# A minibinder on a CARD domain-containing protein from Plectus sambesii

The binder covered a helical surface of this protein, with a polar and aromatic patch from near the N-terminus beside a long, largely hydrophobic stretch from near the C-terminus.

Target sequence: MDSKEQHALNYCMTLIVDNMNVMSVVDHLRVILTNEEVEIIKAIEISQNQRRELIDILRRKEKQQTPFKRLLRALSSDRVGQGWLANEIQAIYNQEDKVTEFGRVTNVLLSGAEIDDALQK

Starting binder, 63 residues: SRMTRAELRSKLPQAREMLAYFRRNLRRARREPGALSPLQVRRSRRGRRDARWAIRVLRRKLA

A model of the two together, with the target as the first chain:
Amino acid sequence: MDSKEQHALNYCMTLIVDNMNVMSVVDHLRVILTNEEVEIIKAIEISQNQRRELIDILRRKEKQQTPFKRLLRALSSDRVGQGWLANEIQAIYNQEDKVTEFGRVTNVLLSGAEIDDALQK
Amino acid sequence: SRMTRAELRSKLPQAREMLAYFRRNLRRARREPGALSPLQVRRSRRGRRDARWAIRVLRRKLA
């Protein structure tokens, strides 16, 4: 999982831990979850810890398995019915994308000469 | 190479939005330890600094 995806999950972790329909999400993620991983999740008694464990498992998946995209799709599915949570996570991810684009603008605006002028103040 | 005044004006709101975003990240990190990784905290501090500088430069060019 890349740094923008990690940031979005970390930022929204309280919402995820408090609200995620973990077993419905797991059912949508069976394509990338092993039977062992599903059994580990089922065995956790406290719902908040169960939700954290699913997220921790997804963080460890390989990039080509697209765990972040699949999580948001699962949350948005009719059976899970948590598109609002997917939208919150997506919003933070999109803000990180804007940071990347802004960095290209600042490379132009914050040339050495421009910075030297600003430092005189 | 040079931005027009219209282009410069369009970048000022963008720079202010980014400053607000980095400030929110750093407030979140203070309120909830672990909400941002050490890497994200460092990036947010740099981003806040760069956004402040960009605003200063844009204001000077538009003056």

Binder helix 1 ran past target V105, F102, V99 and Y11, while helix 2 returned from target H7 toward L109 and L110. All structures here were computed, and each effect on binding was judged from a modelled interface, not measured. Each variant was built on and compared with the current lead, the best design so far. Edited residues belong to the binder, and the residues they touch belong to the target.

## The N-terminal loop and the two helices

M3->I changed a loop residue that grazed L109. The edit was expected to hurt, and the variant could not be placed reliably. Isoleucine branches close to the backbone, which may suit this loop poorly.

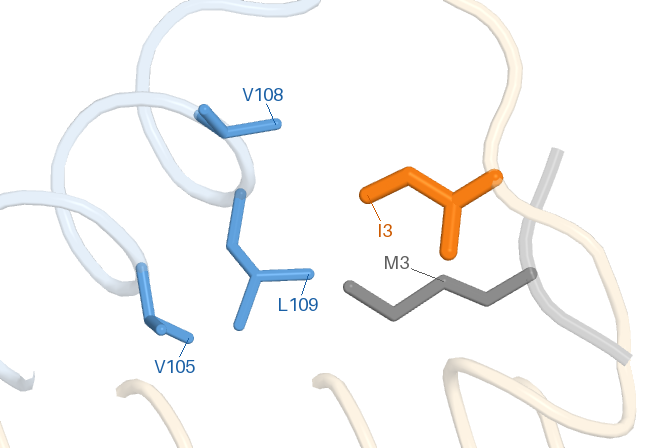
M3->I near target V105, V108 and L109, with the old side chain gray, the new one orange and target residues blue. These views use one predicted model apiece and draw its polar contacts as dashes; only those that persist from model to model count as bonds in the text.

Y21->W and R43->M were made together. Y21 had hydrogen-bonded to H7 and E96 and lain against Q95, E96 and V99, while R43 formed a salt bridge with E96. Predicted affinity was lower, and the binding position was uncertain. Losing both the hydroxyl and the positive charge plausibly left target E96 short of partners.

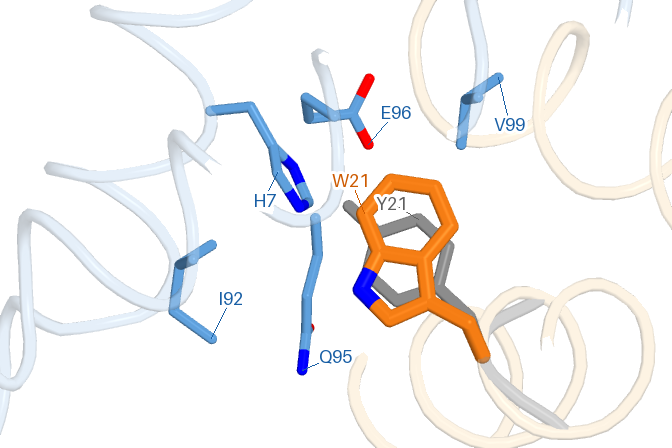
Y21->W laid onto the earlier pose, near target H7, Q95, E96 and V99.

N25->Q lengthened a helix 1 residue in light contact with H7, Y11 and E96. The modelled interaction got weaker. No dependable structure emerged, though space for a longer side chain may have been limited.

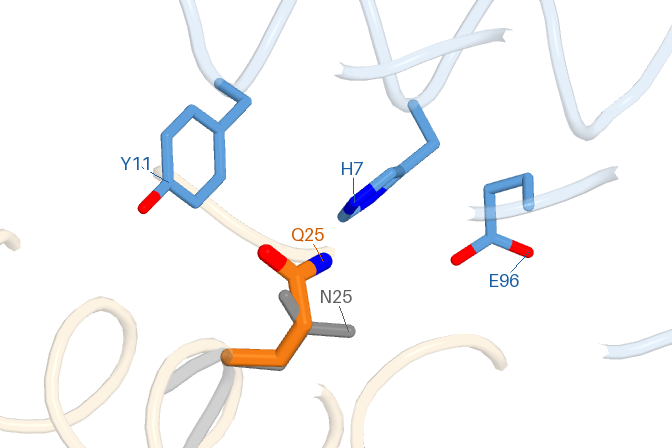
N25->Q laid onto the earlier pose, near target H7, Y11 and E96.

Q14->K and M18->V altered neighboring turns of helix 1. Both old residues touched F102, and M18 also reached K98 and V99. The pair was predicted to diminish binding and left the placement in doubt. Valine may have been too short, or lysine repelled by target K98.

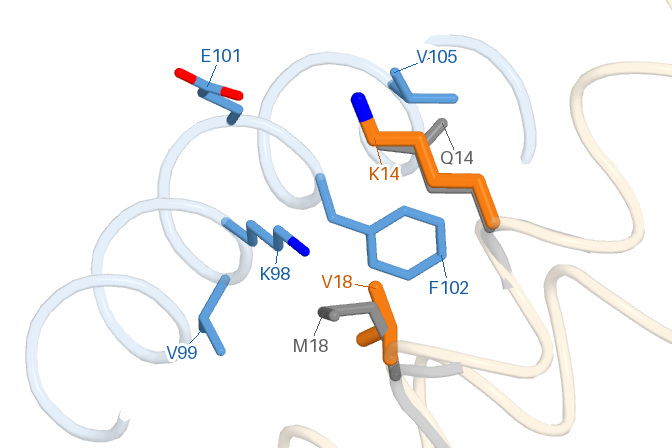
M18->V and Q14->K laid onto the earlier pose, near target K98, V99 and F102.

V57->F enlarged a helix 2 residue that brushed L109, L110 and E114. This was predicted to be damaging. With no trustworthy model of the complex, contacts offered no explanation.

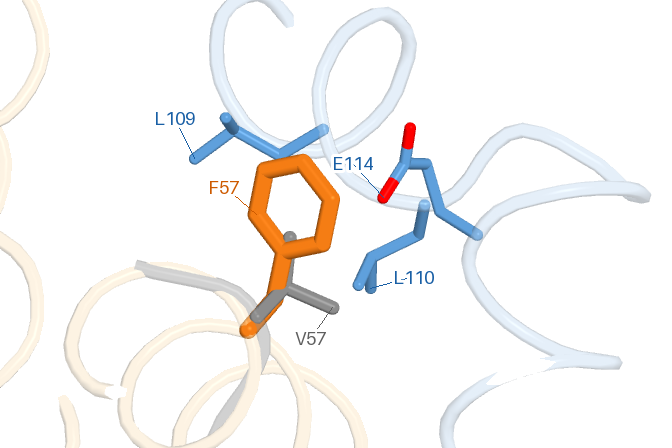
V57->F laid onto the earlier pose, near target L109, L110 and E114.

## Target Y11 and F102

Q14->I was paired with R28->Y. Q14 had rested on F102, while R28, late in helix 1, lay against Y11 and hydrogen-bonded to its backbone. The pair was predicted to be tolerated, with little net change, and the starting design remained the current lead. I14 touched E101, F102 and V105, and Y28 bonded to the backbones of N10 and Y11. However, binder E32 lost its hydrogen bond to target T14, and binder L36 and Q40 left target H7, perhaps cancelling the gains.

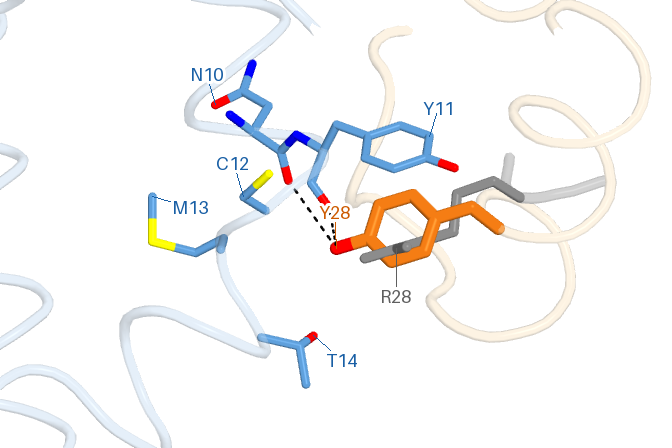
R28->Y near target N10, Y11 and T14.

M18->R put a charge where methionine had covered K98, V99 and F102. Predicted affinity was lower, and no clear arrangement was found. Burying a positive group against hydrophobic side chains, next to a lysine, was probably costly.

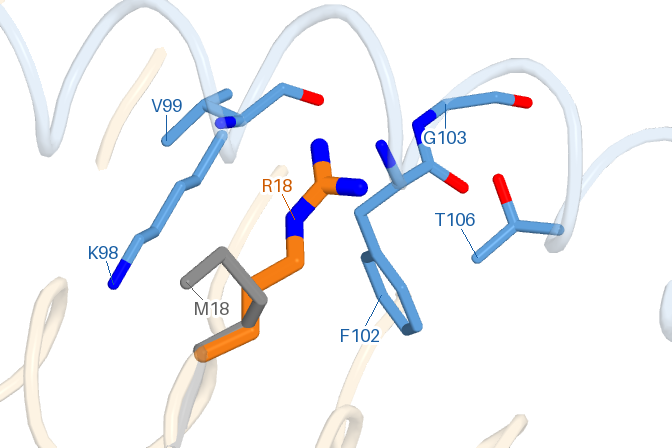
M18->R laid onto the earlier pose, near target K98, V99 and F102.

R43->N, A54->F and R56->V all changed helix 2. R43 had paired with E96, A54 lightly met F102, T106, L109 and L110, and R56 skimmed A118. The trio was expected to hurt and could not be positioned with confidence. A lost salt bridge or crowding at position 54 could each account for this.

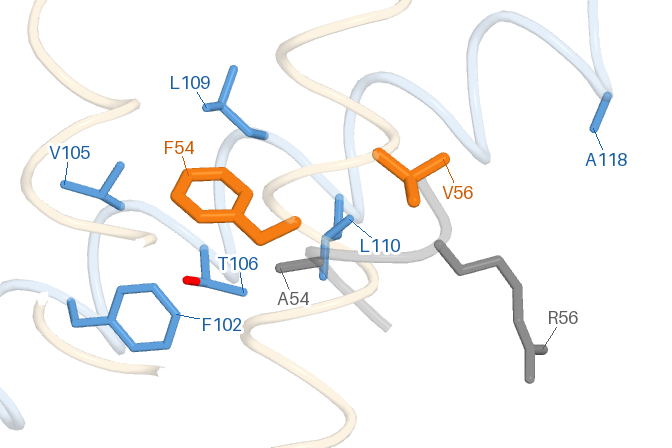
A54->F and R56->V near target F102, T106, L109, L110 and A118.

R28->H replaced the arginine that lay on Y11 and bonded to its backbone. The modelled interaction got much stronger, and this variant became the current lead. Histidine kept both contacts, while binder E32 settled against target T14 and binder V57 against target L109. A compact ring may have served Y11 with less flexibility to give up, although these modest contact changes hardly explained so large a gain.

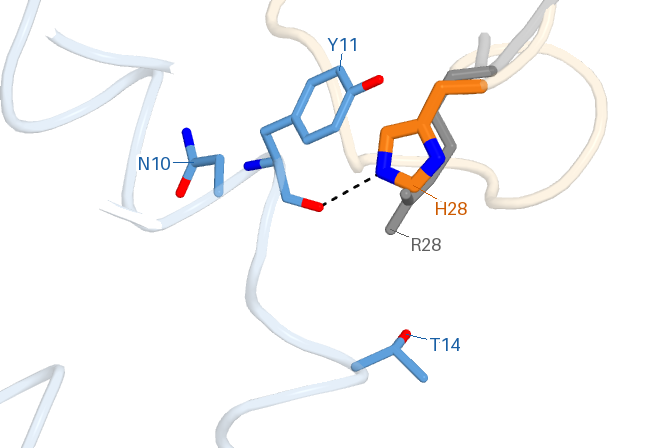
R28->H near target N10, Y11 and T14.

## The L109 patch and the interface edges

Q14->E, E17->S and D50->L replaced residues that had, respectively, touched F102, formed a salt bridge with K98 and contacted L110. Together they were predicted to diminish binding. L50 reached I115 and L119, but E14 only grazed V105, and S17 had no lasting partner. Weaker anchoring of helix 1 probably outweighed the new hydrophobic contacts.

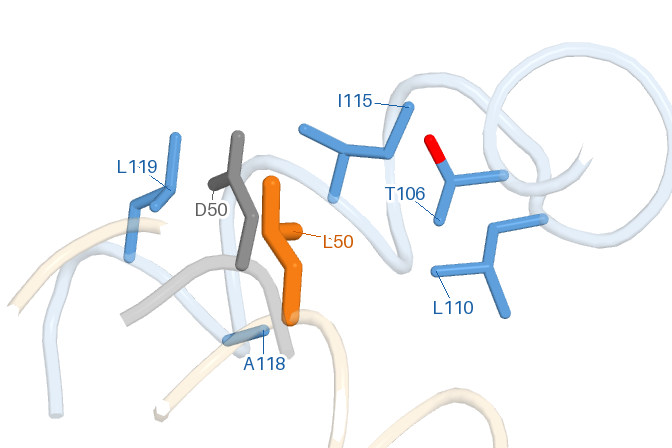
D50->L near target L110, I115 and L119.

A54->V and V57->F added bulk to helix 2, where A54 sat lightly by F102, T106, L109 and L110, and V57 now lay on L109 and A118. Predicted affinity was far lower, with no reliable placement. Crowding was possible, but neither edit could be singled out.

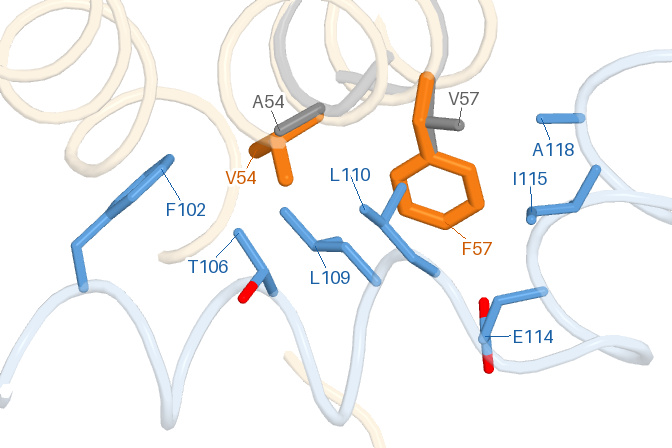
V57->F and A54->V laid onto the earlier pose, near target F102, L109, L110 and A118.

M3->V shortened the loop methionine, which in the current lead rested on V108. The edit was expected to hurt badly. Valine scarcely reached V108, and binder Q14, D50 and V57 lost contacts, although binder W53 gained one with target L109. As with isoleucine, branching near the backbone may have been unsuitable here.

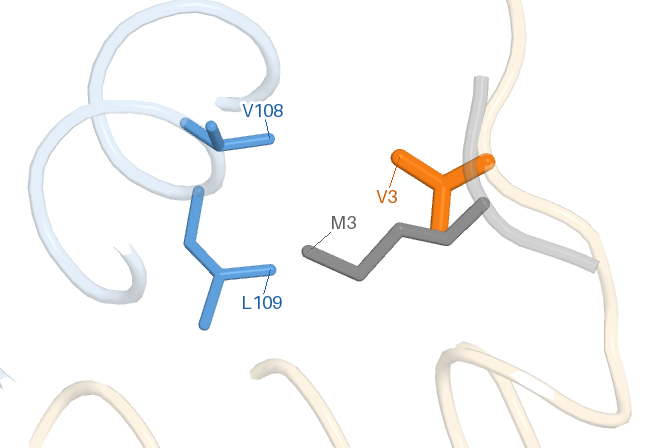
M3->V near target V108 and L109.

H28->Y, Q40->K and R60->Q spanned the interface. H28 had held Y11, Q40 touched H7, and R60 lay on A118 and L119. The combination was predicted to be very damaging, and its binding position was unresolved. Giving up the histidine was a plausible cause, though the other edits could have contributed.

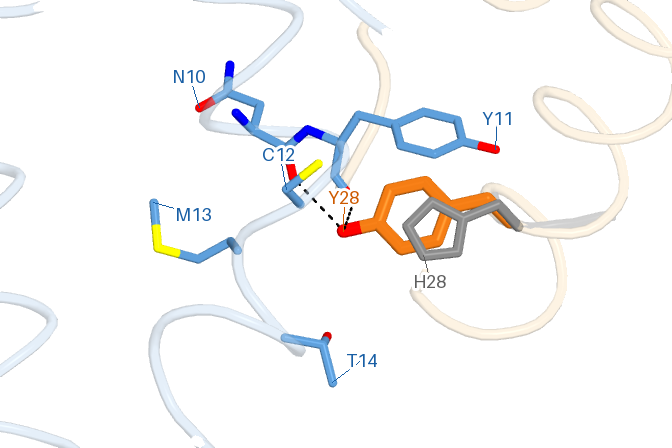
H28->Y near target N10, Y11 and T14.

V57->F was next made alone on the H28 design, replacing the valine against L109 and A118. The modelled interaction got much weaker, without a dependable structure. The ring apparently fitted poorly in this setting, so the earlier loss with A54->V did not need an edit at 54 to explain it.

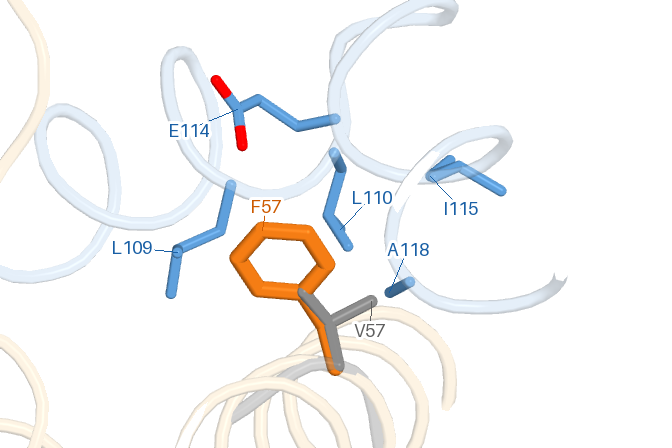
V57->F laid onto the earlier pose, near target L109, L110 and A118.

## The face from Y11 to A113

Q14->E, M18->I and H28->R changed helix 1. Q14 had touched F102, M18 covered K98, V99 and F102, and H28 engaged Y11. Predicted affinity was much lower, and the placement was uncertain. Undoing R28->H probably contributed, as might a negative charge near target E101 or the shorter reach of isoleucine.

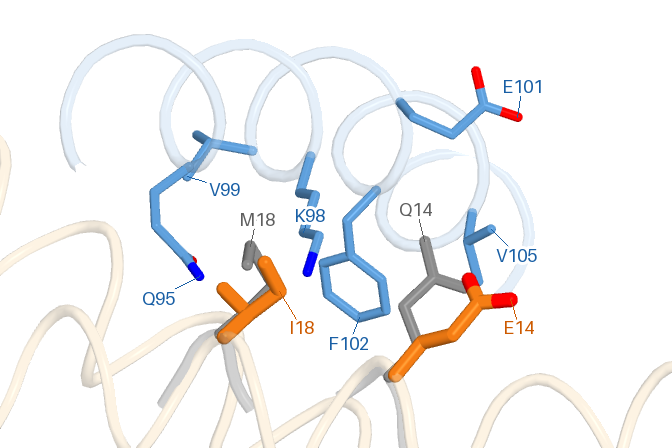
M18->I and Q14->E near target K98, V99, E101 and F102.

Q14->L was combined with V57->F, replacing the glutamine on F102 and the valine on L109 and A118. The pair was predicted to boost binding greatly and became the current lead. L14 lay against E101 and F102, and F57 against L109 and A113. Binder F22 also gained target F102, and binder W53 gained target L109, while a few other contacts lapsed.

Because V57->F alone had been expected to hurt the same parent, Q14->L made the difference. Leucine may have seated helix 1 so that the ring on helix 2 could fit. It was never tested alone, so whether F57 added anything remained unknown.

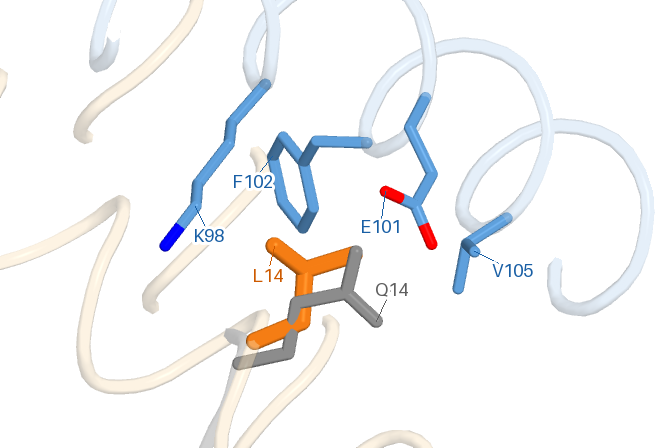
Q14->L near target K98, E101, F102 and V105.

Y21->R, R43->N and F57->S removed the tyrosine bonded to H7 and E96, the salt bridge to E96, and the ring on L109 and A113. This was expected to hurt severely, and no convincing complex emerged. Stripping polar and hydrophobic anchors together was the likely cause.

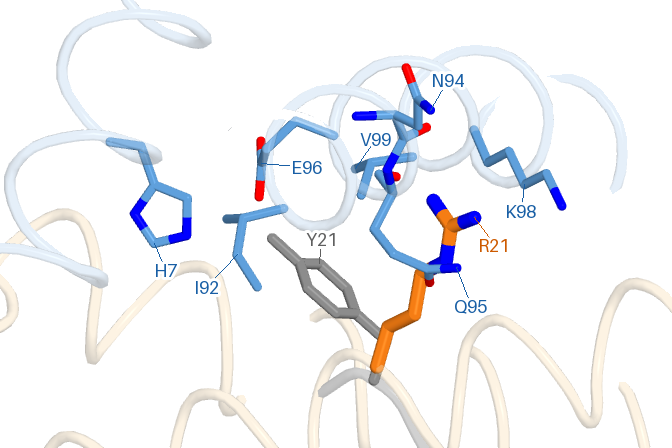
Y21->R laid onto the earlier pose, near target H7, Q95, E96 and V99.

M3->Q, N25->T and L36->H came together. M3 had rested on V108, N25 brushed H7, Y11 and E96, and the loop residue L36 touched H7. The trio was predicted to be advantageous and became the current lead. Unbranched Q3 kept the V108 contact, T25 and H36 both met Y11, and binder Q40 gained a hydrogen bond to target H7. Closer enclosure of Y11 may have helped, but no edit was isolated.

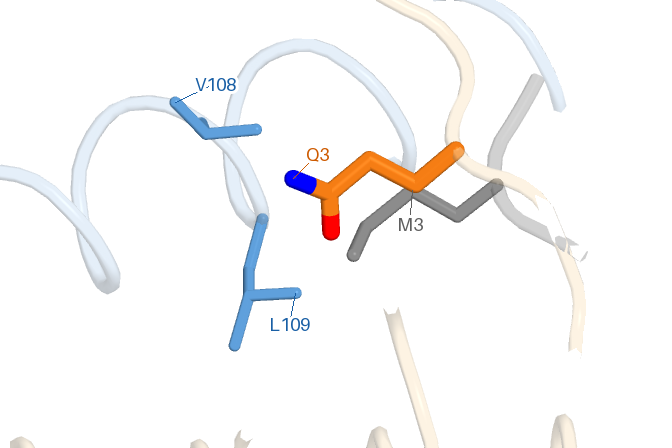
M3->Q near target V108 and L109.

## The whole interface

That variant was the best overall, carrying M3->Q, Q14->L, N25->T, R28->H, L36->H and V57->F. Its interface was confidently modelled, and its predicted binding was far stronger than the starting design's.

Final binder: SRQTRAELRSKLPLAREMLAYFRRTLRHARREPGAHSPLQVRRSRRGRRDARWAIRFLRRKLA

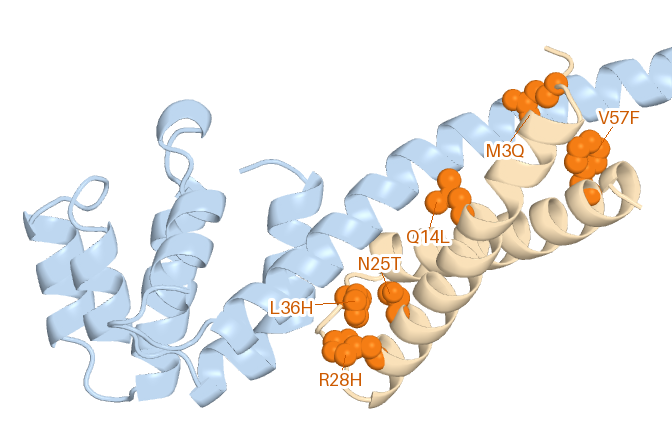
The final complex, with the target pale blue, the binder pale orange and side chains that differ from the start as orange spheres.

The predictions favor hydrophobic cover for target V99 and F102, supplied by binder L14, M18 and F22, and for target L109, supplied by binder W53, F57 and L58. At target Y11 they favor compact side chains, most clearly binder H28, with T25 and H36 supported only as part of a group. They also favor keeping binder Y21 and R43 as partners for target E96, and binder E17 for target K98, although these were changed only in combinations.

The predictions argue against charge at binder position 18, isoleucine or valine at 3, and glutamine at 25. Charge at 14 and extra bulk at 54 look unfavorable too, on evidence from combined edits. Phenylalanine at 57 is supported only alongside leucine at 14.